# An antibody Fv against a Paenibacillus DUF4265 protein

The target is a DUF4265 domain-containing protein from Paenibacillus, possibly a single domain of it. Its site combines strands, loops and helical segments, with hydrophobic side chains lying among charged ones.

Target sequence: MPEFMEFQLCFDEAGREIEILDVTRIGENEYRIEETPVFRPDLSLGDIIKVKEERGVYYYVETVRKSDYVKMVRLLSREAAQSPVLASFRKQVLKCGGKWETVFGGVLIIHVPKVAEQSLKAELDKITRAYGI

Starting Fv: VH: QVQLVQSGAEVKKPGSSVKVSCKASGYTLRDPLSHWVRQAPGQGLEWIGVIFTSEDLTAYNQKFKGRATITADKSTSTAYMELSSLRSEDTAVYYCARTLAGESKSLAHLAVWGQGTLVTVSS VL: QIQLTQSPSSLSASVGDRVTITCSASSSVNYMYWYQQKPGKAPKAWIYKTSNLESGVPSRFSGSGSGTDYTLTISSLQPEDFATYYCQQDDYPPYTFGGGTKVEIK

Here is the predicted structure of the unmutated complex.
Amino acid sequence: MPEFMEFQLCFDEAGREIEILDVTRIGENEYRIEETPVFRPDLSLGDIIKVKEERGVYYYVETVRKSDYVKMVRLLSREAAQSPVLASFRKQVLKCGGKWETVFGGVLIIHVPKVAEQSLKAELDKITRAYGI
Amino acid sequence: QVQLVQSGAEVKKPGSSVKVSCKASGYTLRDPLSHWVRQAPGQGLEWIGVIFTSEDLTAYNQKFKGRATITADKSTSTAYMELSSLRSEDTAVYYCARTLAGESKSLAHLAVWGQGTLVTVSS
Amino acid sequence: QIQLTQSPSSLSASVGDRVTITCSASSSVNYMYWYQQKPGKAPKAWIYKTSNLESGVPSRFSGSGSGTDYTLTISSLQPEDFATYYCQQDDYPPYTFGGGTKVEIK
């Protein structure tokens, strides 16, 4: 069975910077991030991190291994987010071995292998320009 | 306990610009995520825009596109909103507001508000 | 953009009354957010993600709804609940507010 779980990840010693993230347990105190942290741009989906657990809260210690993905982030209008051209683009991302996620508030996050970066970036830029965000 | 402290009230002439500051204290996230909202006298709340500096992203209400500029200084935990080509209709209290990590995973959950900055535009 | 219509625009009720405020969206949204604002003060976050009370909000407040129709309910109105309440959506920018509901105590 996968060790896929949700936990409270704390990024500071004072316990004030907490995000609830989906993760997969890789080993003792090591987890793969399964969704992009919104408030920590230095961490990404697919990163493997080390944590220290205290009373059900997991404290970030370090990044053990960075993901091989290249991250692209865009803020979409409702019209862009619901467009057929974006739906087709998301299918292309999956075909290239990438992943995408949508965070409430119109945020689209794209993770792609390096080899697909230039072509997918160019197409994404064309879409976002056409919808004026 | 995050507190947002805004710059003081301003009186401006039509056609000029105003820049309102919003400093976070207590603690701050690595990348500030700041919204700006205004309220004209006796009126409701009107969303102006947001900055998400970690990704070089801003979004504006189209009503203010071309006149509003939202920026941030990460080193001082301060966000700014500048409104140009001021008109009498821009007379309002201007608020900054922030989301907080860990509460709702929402970029628009305005958990903390500044005290407001009155901008008066008159001849 | 998504328009939010609050109803009623104002109401007057007695201490102890049950008060319900509605917020209707022009298209379906995932969540609704509510703010309380007293005269001369900044708004305060009150209810987030439809039904979760902010810290310090009395349990007489509740939120519910889905799709296009959302409500804020005060089960037993108290004098300190005199305020204007605003709804807000966060599905897509612009993150629009409702027009507000002013609650007055008789």
């Amino acid at each position: 069975m996968p060790e896929f779980m949700e936990f409270q990840l704390c990024f500071d010693e004072a316990g004030r910077e907490i995000e609830i993230l989906d993760v997969t347990r890789i080993g003792e105190n090591e987890y793969r991030i399964e969704e992009t942290p919104v408030f920590r741009p230095d961490l990404s989906l697919g990163d493997i991190i080390k944590v220290k657990e205290e009373r059900g809260v997991y404290y970030y210690v370090e990044t053990v291994r960075k993901s091989d993905y290249v991250k692209m982030v865009r803020l979409l209008s409702r019209e862009a987010a619901q467009s057929p051209v974006l739906a087709s683009f998301r299918k292309q991302v999956l075909k290239c071995g990438g992943k995408w996620e949508t965070v409430f508030g119109g945020v689209l996050i794209i993770h792609v292998p390096k080899v697909a970066e230039q072509s997918l970036k160019a197409e994404l830029d064309k879409i976002t320009r056409a919808y004026g965000i | 306990q995050v507190q947002l402290v805004q710059s003081g009230a301003e009186v401006k002439k039509p056609g000029s610009s105003v820049k309102v500051s919003c400093k976070a204290s207590g603690y701050t996230l690595r990348d500030p995520l700041s919204h700006w909202v205004r309220q004209a006298p006796g009126q409701g709340l009107e969303w102006i825009g947001v900055i998400f500096t970690s990704e070089d992203l801003t979004a504006y209400n189209q009503k203010f596109k071309g006149r509003a500029t939202i920026t941030a200084d990460k080193s001082t935990s301060t966000a700014y909103m500048e409104l140009s080509s001021l008109r009498s209709e821009d007379t309002a209290v201007y608020y900054c507001a922030r989301t907080l990590a860990g509460e709702s995973k929402s970029l628009a959950h305005l958990a903390v508000w500044g005290q407001g900055t009155l901008v008066t535009v008159s001849s | 953009q998504i328009q939010l219509t609050q109803s009623p625009s104002s109401l007057s009720a007695s201490v102890g009354d049950r008060v319900t405020i509605t917020c209707s969206a022009s298209s379906s949204v995932n969540y609704m957010y509510w703010y309380q604002q007293k005269p001369g003060k900044a708004p305060k976050a009150w209810i987030y993600k439809t039904s979760n009370l902010e810290s310090g909000v009395p349990s007489r407040f509740s939120g519910s709804g889905s799709g296009t129709d959302y409500t804020l309910t005060i089960s037993s109105l108290q004098p300190e609940d005199f305020a204007t309440y605003y709804c807000q959506q966060d599905d897509y920018p612009p993150y629009t507010f409702g027009g507000g509901t002013k609650v007055e105590i008789k």

The prefixes H: and L: mark the antibody's heavy and light chains, and unprefixed residues belong to the target. Numbering is sequential along each chain. All structures and effects on binding are computed rather than measured. Each trial mutates the working design, the best so far, and is compared with it.

## Trial 1: H:A101I and H:S106V

The variant with H:A101I and H:S106V is predicted to bind about as well as the starting Fv, which remains the working design. In CDR-H3, H:A101 rests against F39, whereas isoleucine only grazes R16. Valine gives up the serine's faint contact with F104. Neither side chain finds a substantial hydrophobic partner.

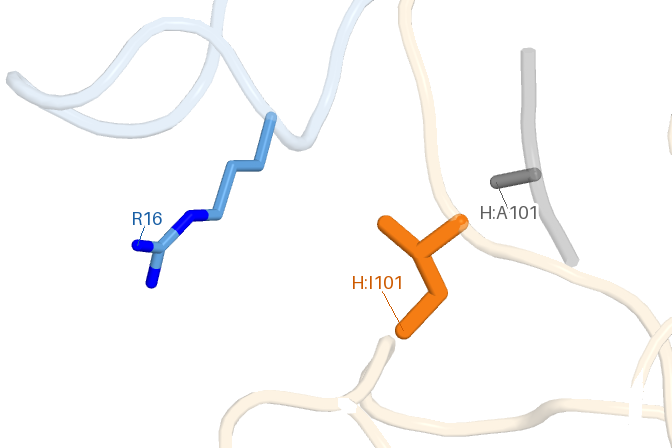
H:A101I near R16, with the old binder laid onto the new pose, the old side chain gray, the new one orange and the target blue. In every panel, a dashed line is a polar contact in that particular model; a bond that most other predictions lack is treated as absent in the text.

## Trial 2: H:L29Y

For H:L29Y, the computed result is parity with the working design, which is retained. The CDR-H1 leucine lies against E17, while tyrosine finds no lasting partner. The H:Y27 contact with R16 and the L:S27 hydrogen bond to R78 also disappear, suggesting that these interactions are dispensable.

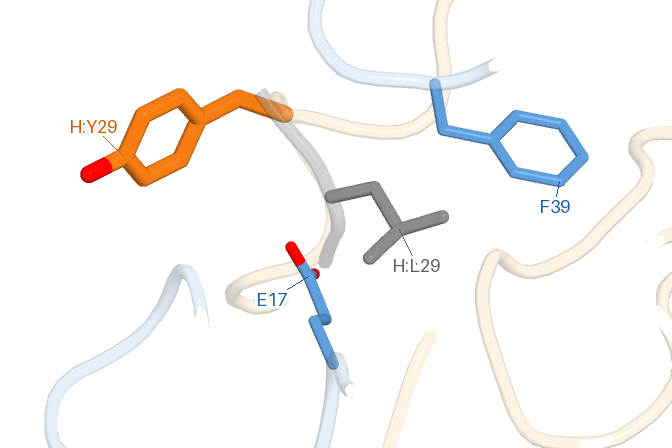
H:L29Y with E17 and F39.

## Trial 3: L:D90A

Owing to L:D90A, the modelled complex strengthens, and the mutation is carried forward. The CDR-L3 aspartate makes a main-chain hydrogen bond with G105, while alanine only brushes F104 and G105. The new packing is elsewhere: L:Y33 and L:D91 meet F104, and L:P93 meets I133. A small, uncharged residue may let its neighbours settle against these hydrophobic groups.

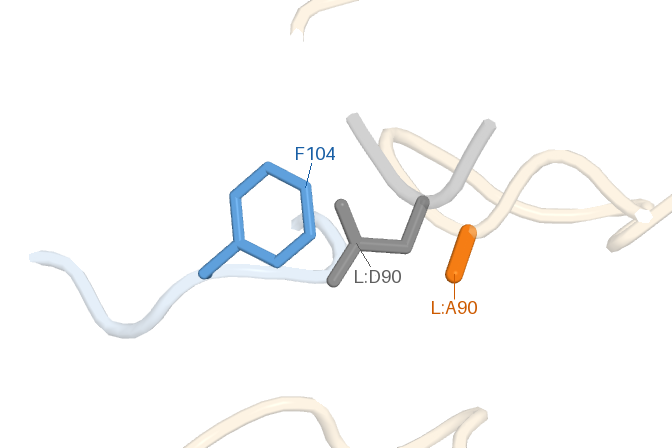
L:D90A with F104.

## Trial 4: H:S106I and L:D91H

With H:S106I and L:D91H, predicted affinity decreases, and the pair is dropped. Isoleucine touches F104 less than the serine now does. Histidine keeps the CDR-L3 main-chain bond to G106 but loses F104, as do L:Y31 and L:Y33, and H:L107 leaves V107. New contacts with F104 from H:P32, H:L33 and H:F52 apparently fail to compensate. Either mutation could be responsible.

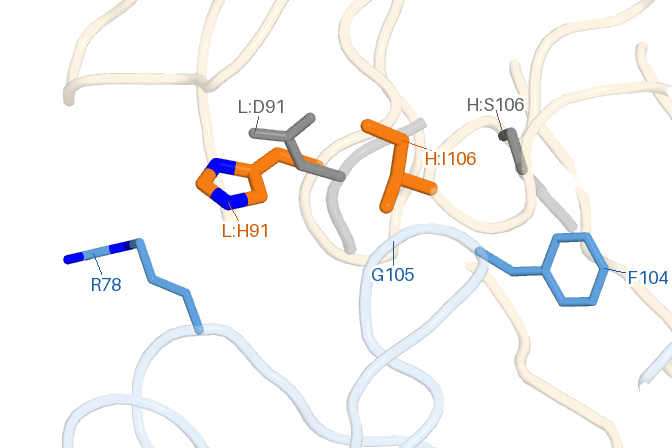
L:D91H and H:S106I with R78, F104 and G105.

## Trial 5: H:A101P and H:G102Y

The variant with H:A101P and H:G102Y is expected to bind about equally well, so the working design stands. Proline preserves the alanine's contact with F39, and tyrosine reaches R16 and E17 where glycine only skims I18. L:P93 replaces H:L57 against L75. The added CDR-H3 contact brings no evident net benefit.

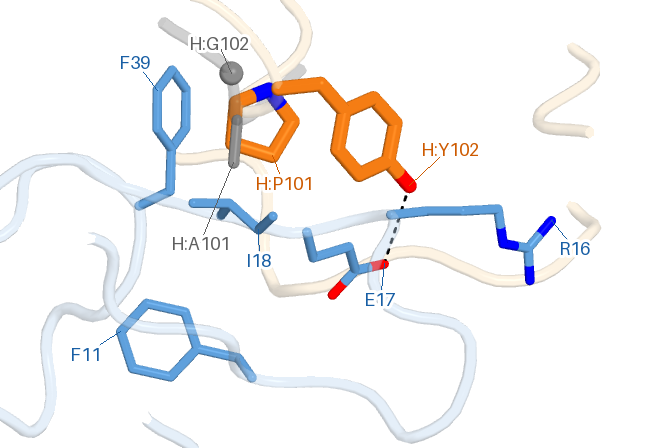
H:A101P and H:G102Y with F11, R16, E17, I18 and F39.

## Trial 6: H:F52M and L:D91M

For H:F52M with L:D91M, the result is a loss in predicted binding, and neither is kept. In CDR-H2, the phenylalanine's packing against V73 gives way to a glancing contact with V38. L:M91 retains the main-chain bond to G106 but moves from F104 to G105. Although H:L107 gains F39 and F104, L:Y31 and L:Y33 lose F104, and L:P93 loses I133. As in trial 4, looser light-chain packing may contribute, but neither mutation is tested alone.

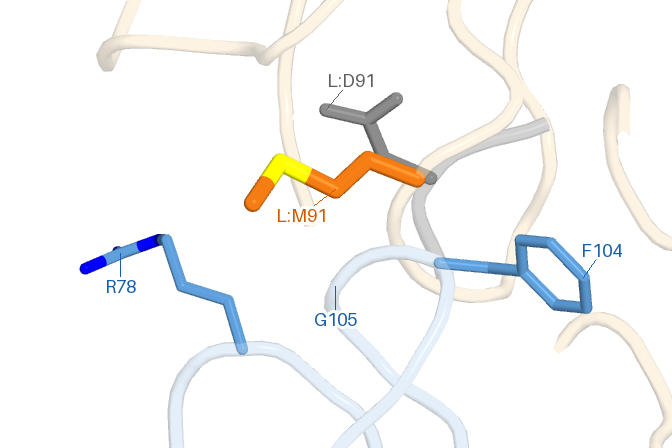
L:D91M with R78, F104 and G105.

## Trial 7: H:A101L

Owing to H:A101L, the modelled complex weakens, so alanine stays. Leucine keeps F39 and adds E17, which H:R30 now also touches, while H:L57 loses L75. These contacts do not clearly explain the loss. Nor does size alone, since isoleucine is tolerated here alongside H:S106V.

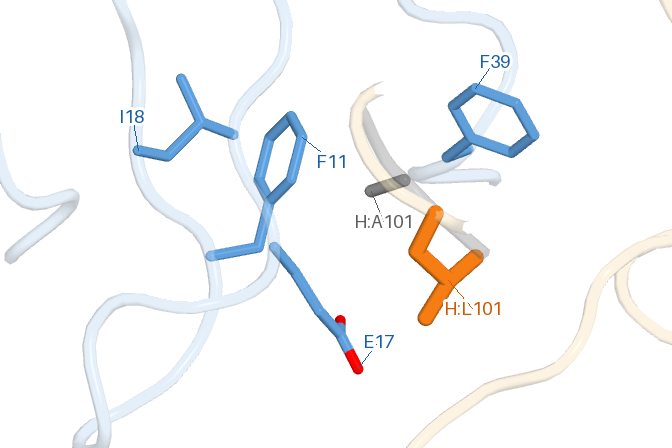
H:A101L with F11, E17, I18 and F39.

## Trial 8: L:Y92W

The L:Y92W variant's predicted affinity increases, and it becomes the working design. Both CDR-L3 rings lie against S77, R78, A81 and G106, but the larger indole plausibly covers this surface more fully. Nearby, L:P93 gains L75, L:P94 gains I133, and H:Q62 forms a main-chain hydrogen bond with I133. The improvement comes despite losing the H:K105 salt bridge to E35 and the contacts of H:L57 with L75 and L:Y33 with F104.

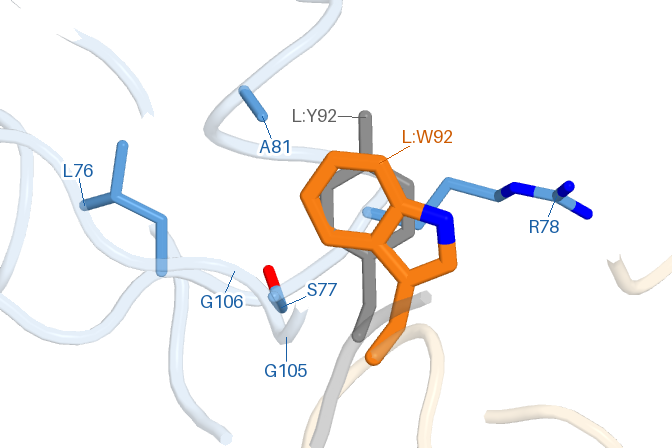
L:Y92W with L76, S77, R78, A81, G105 and G106.

## Trial 9: L:P94A

The L:P94A variant is predicted to bind far worse and is set aside. Alanine fails to hold the proline's contact with I133, and the Fv shifts on the target. H:Q62 loses I133 and H:L33 loses F39, while H:K105 bonds to E35 and the F104 backbone. Because proline restricts the main chain, such distant effects suggest a role in shaping CDR-L3.

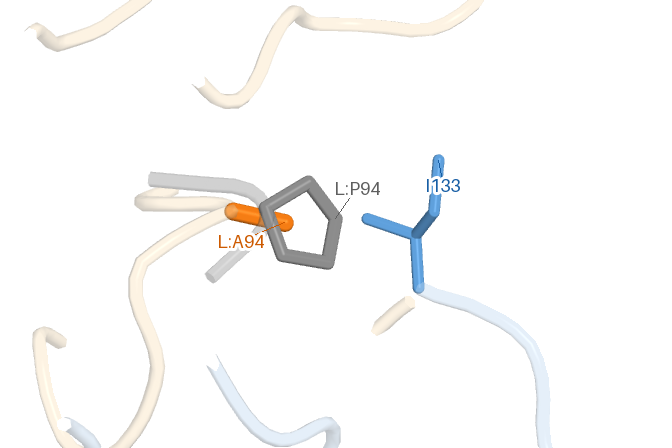
L:P94A with I133.

## Trial 10: H:A101V and L:P93L

For H:A101V with L:P93L, the computed result is a large loss, and both are discarded. In the working design, H:A101 touches F39 and L:P93 nestles among L75, L76 and I133. The variant cannot be placed reliably, so its contacts are unknown. Disturbance of CDR-L3 is plausible, but the valine's share cannot be separated.

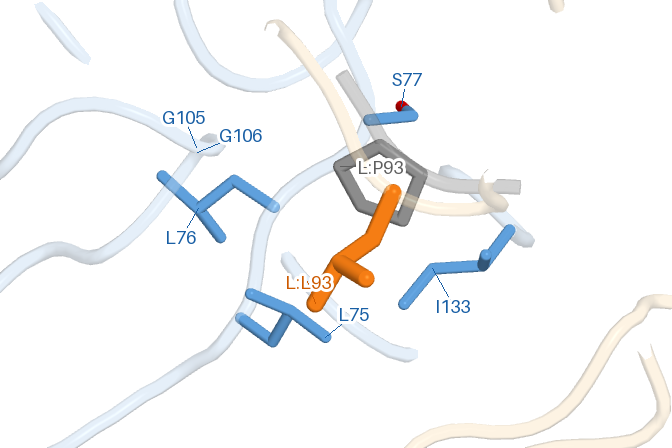
L:P93L, with the variant laid onto the earlier design's pose, beside L75, L76, S77, G105, G106 and I133.

## Trial 11: H:R30T

With H:R30T, the modelled complex holds about as before, and the working design keeps arginine. This CDR-H1 residue forms a salt bridge with E17 but also lies near the positive R40. Threonine hydrogen-bonds to E17 and touches F39, while H:T28 gains a bond to E17 and H:T99 meets F39. Relief of repulsion and the new contacts may offset the lost salt bridge.

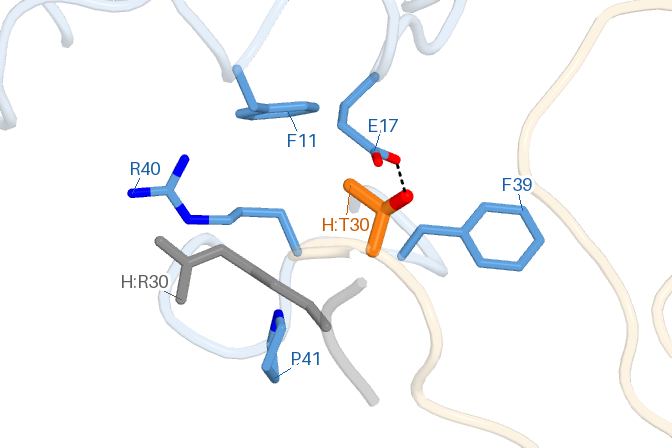
H:R30T with F11, E17, F39, R40 and P41.

## Trial 12: L:A90L

The L:A90L variant's predicted affinity decreases, and alanine is retained. Both residues make only marginal contact with F104 and G105. Elsewhere, H:L33 and H:A101 lose F39 and H:Q62 loses I133, while H:P32 and H:L33 meet F104 and H:K105 pairs with E35. The extra bulk seems to act indirectly, by rearranging the heavy chain's contacts.

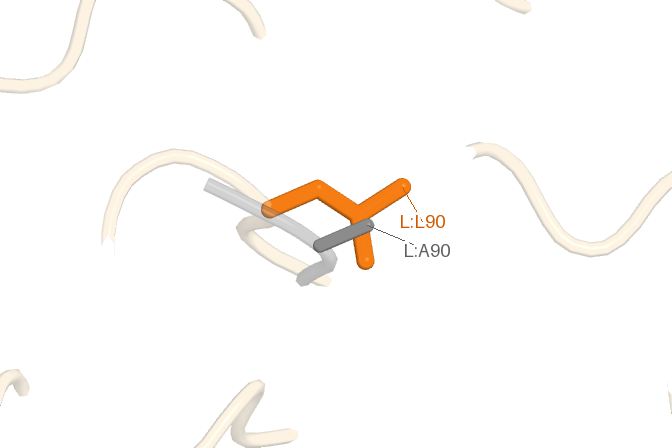
L:A90L, with no target residue near enough to be drawn.

## Trial 13: L:W92E

The L:W92E variant is expected to bind far worse, so tryptophan stays. The mutation removes the ring that covers S77, R78, A81 and G106, and no dependable arrangement of the complex emerges. Glutamate could in principle pair with R78, but this patch appears to need a broad aromatic face more than an opposite charge.

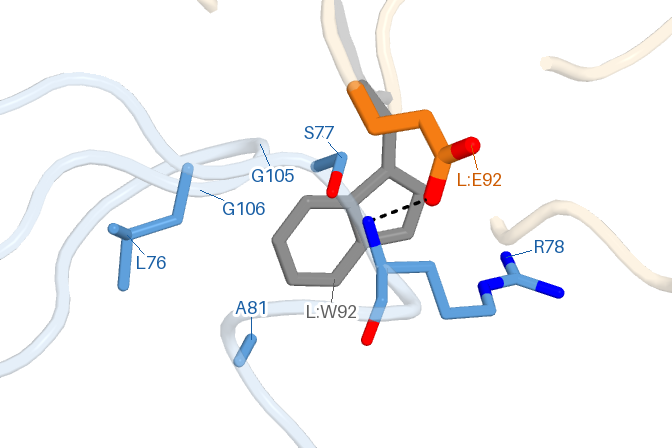
L:W92E with L76, S77, R78, A81, G105 and G106.

## Trial 14: L:Y31P

For L:Y31P, the result is a loss in predicted binding, and the mutation is not kept. The CDR-L1 tyrosine leans on F104, whereas proline has no stable target contact, and neighbouring L:N30 also leaves F104. Both lost aromatic packing and an altered loop backbone may contribute.

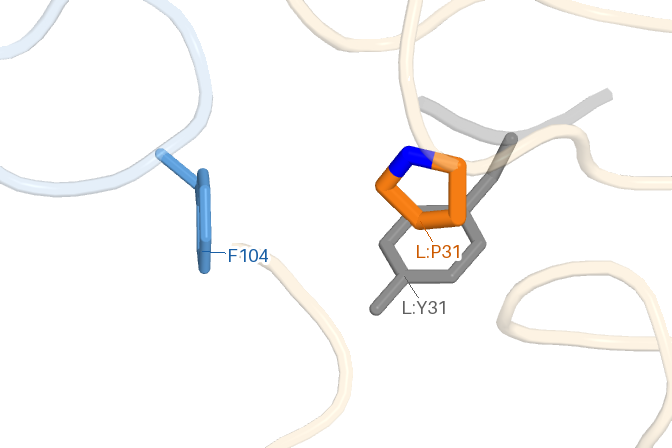
L:Y31P with F104.

## Trial 15: H:E55Y and H:G102M

Owing to H:E55Y and H:G102M together, the modelled complex strengthens, and both are carried forward. In CDR-H2, tyrosine gives up the glutamate's salt bridge with K71, keeps V73, and adds packing against P41 and a hydrogen bond to the V38 backbone. In CDR-H3, methionine reaches I18 where glycine has no persistent contact.

H:F52 also gains V38 and F39, and the L:Q1 backbone bonds to E79, while H:Q62 and L:P94 release I133. Better coverage of hydrophobic surface may explain the gain, but neither mutation can be credited separately.

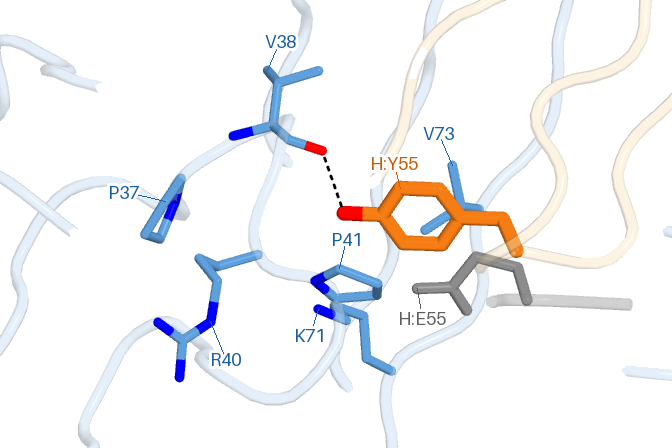
H:E55Y with P37, V38, R40, P41, K71 and V73.

## The design with L:D90A, L:Y92W, H:E55Y and H:G102M

The best design of the series carries these four mutations. It is predicted to bind far better than the starting Fv, with moderate confidence in its modelled interface.

Final Fv: VH: QVQLVQSGAEVKKPGSSVKVSCKASGYTLRDPLSHWVRQAPGQGLEWIGVIFTSYDLTAYNQKFKGRATITADKSTSTAYMELSSLRSEDTAVYYCARTLAMESKSLAHLAVWGQGTLVTVSS VL: QIQLTQSPSSLSASVGDRVTITCSASSSVNYMYWYQQKPGKAPKAWIYKTSNLESGVPSRFSGSGSGTDYTLTISSLQPEDFATYYCQQADWPPYTFGGGTKVEIK

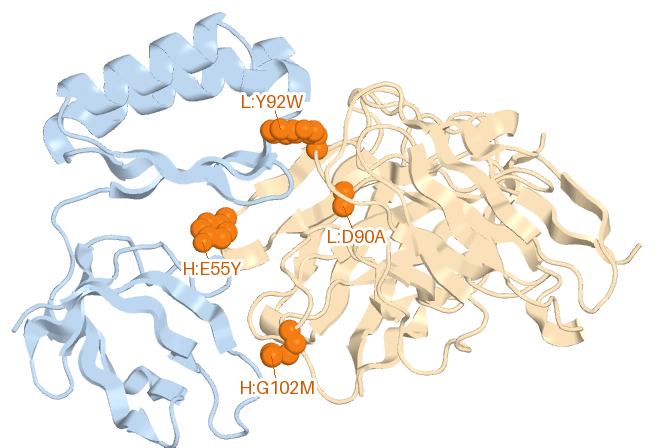
The whole final complex, with the target pale blue, the binder pale orange and the side chains that differ from the start as orange spheres.

## What this target wants from a binder

The predictions favor an interface built around CDR-L3: small, neutral L:A90, a large aromatic at L:W92 against S77, R78 and A81, and the prolines L:P93 and L:P94. The first proline contacts L75, L76 and I133, while the second probably matters for loop shape. Keeping L:D91 and L:P93 is prudent, although the evidence for each comes only from paired mutations.

Around this loop, they favor aromatic L:Y31 against F104 and, as a pair, H:Y55 near P41 and V73 with hydrophobic H:M102 on I18. H:L29 and H:R30 each tolerate the replacement tried, and several salt bridges appear dispensable.

The changes to avoid are acidic or bulky replacements for L:A90, glutamate in place of L:W92, loss of the CDR-L3 prolines, proline in place of L:Y31, and leucine in place of H:A101. Added contact alone does not ensure better predicted binding.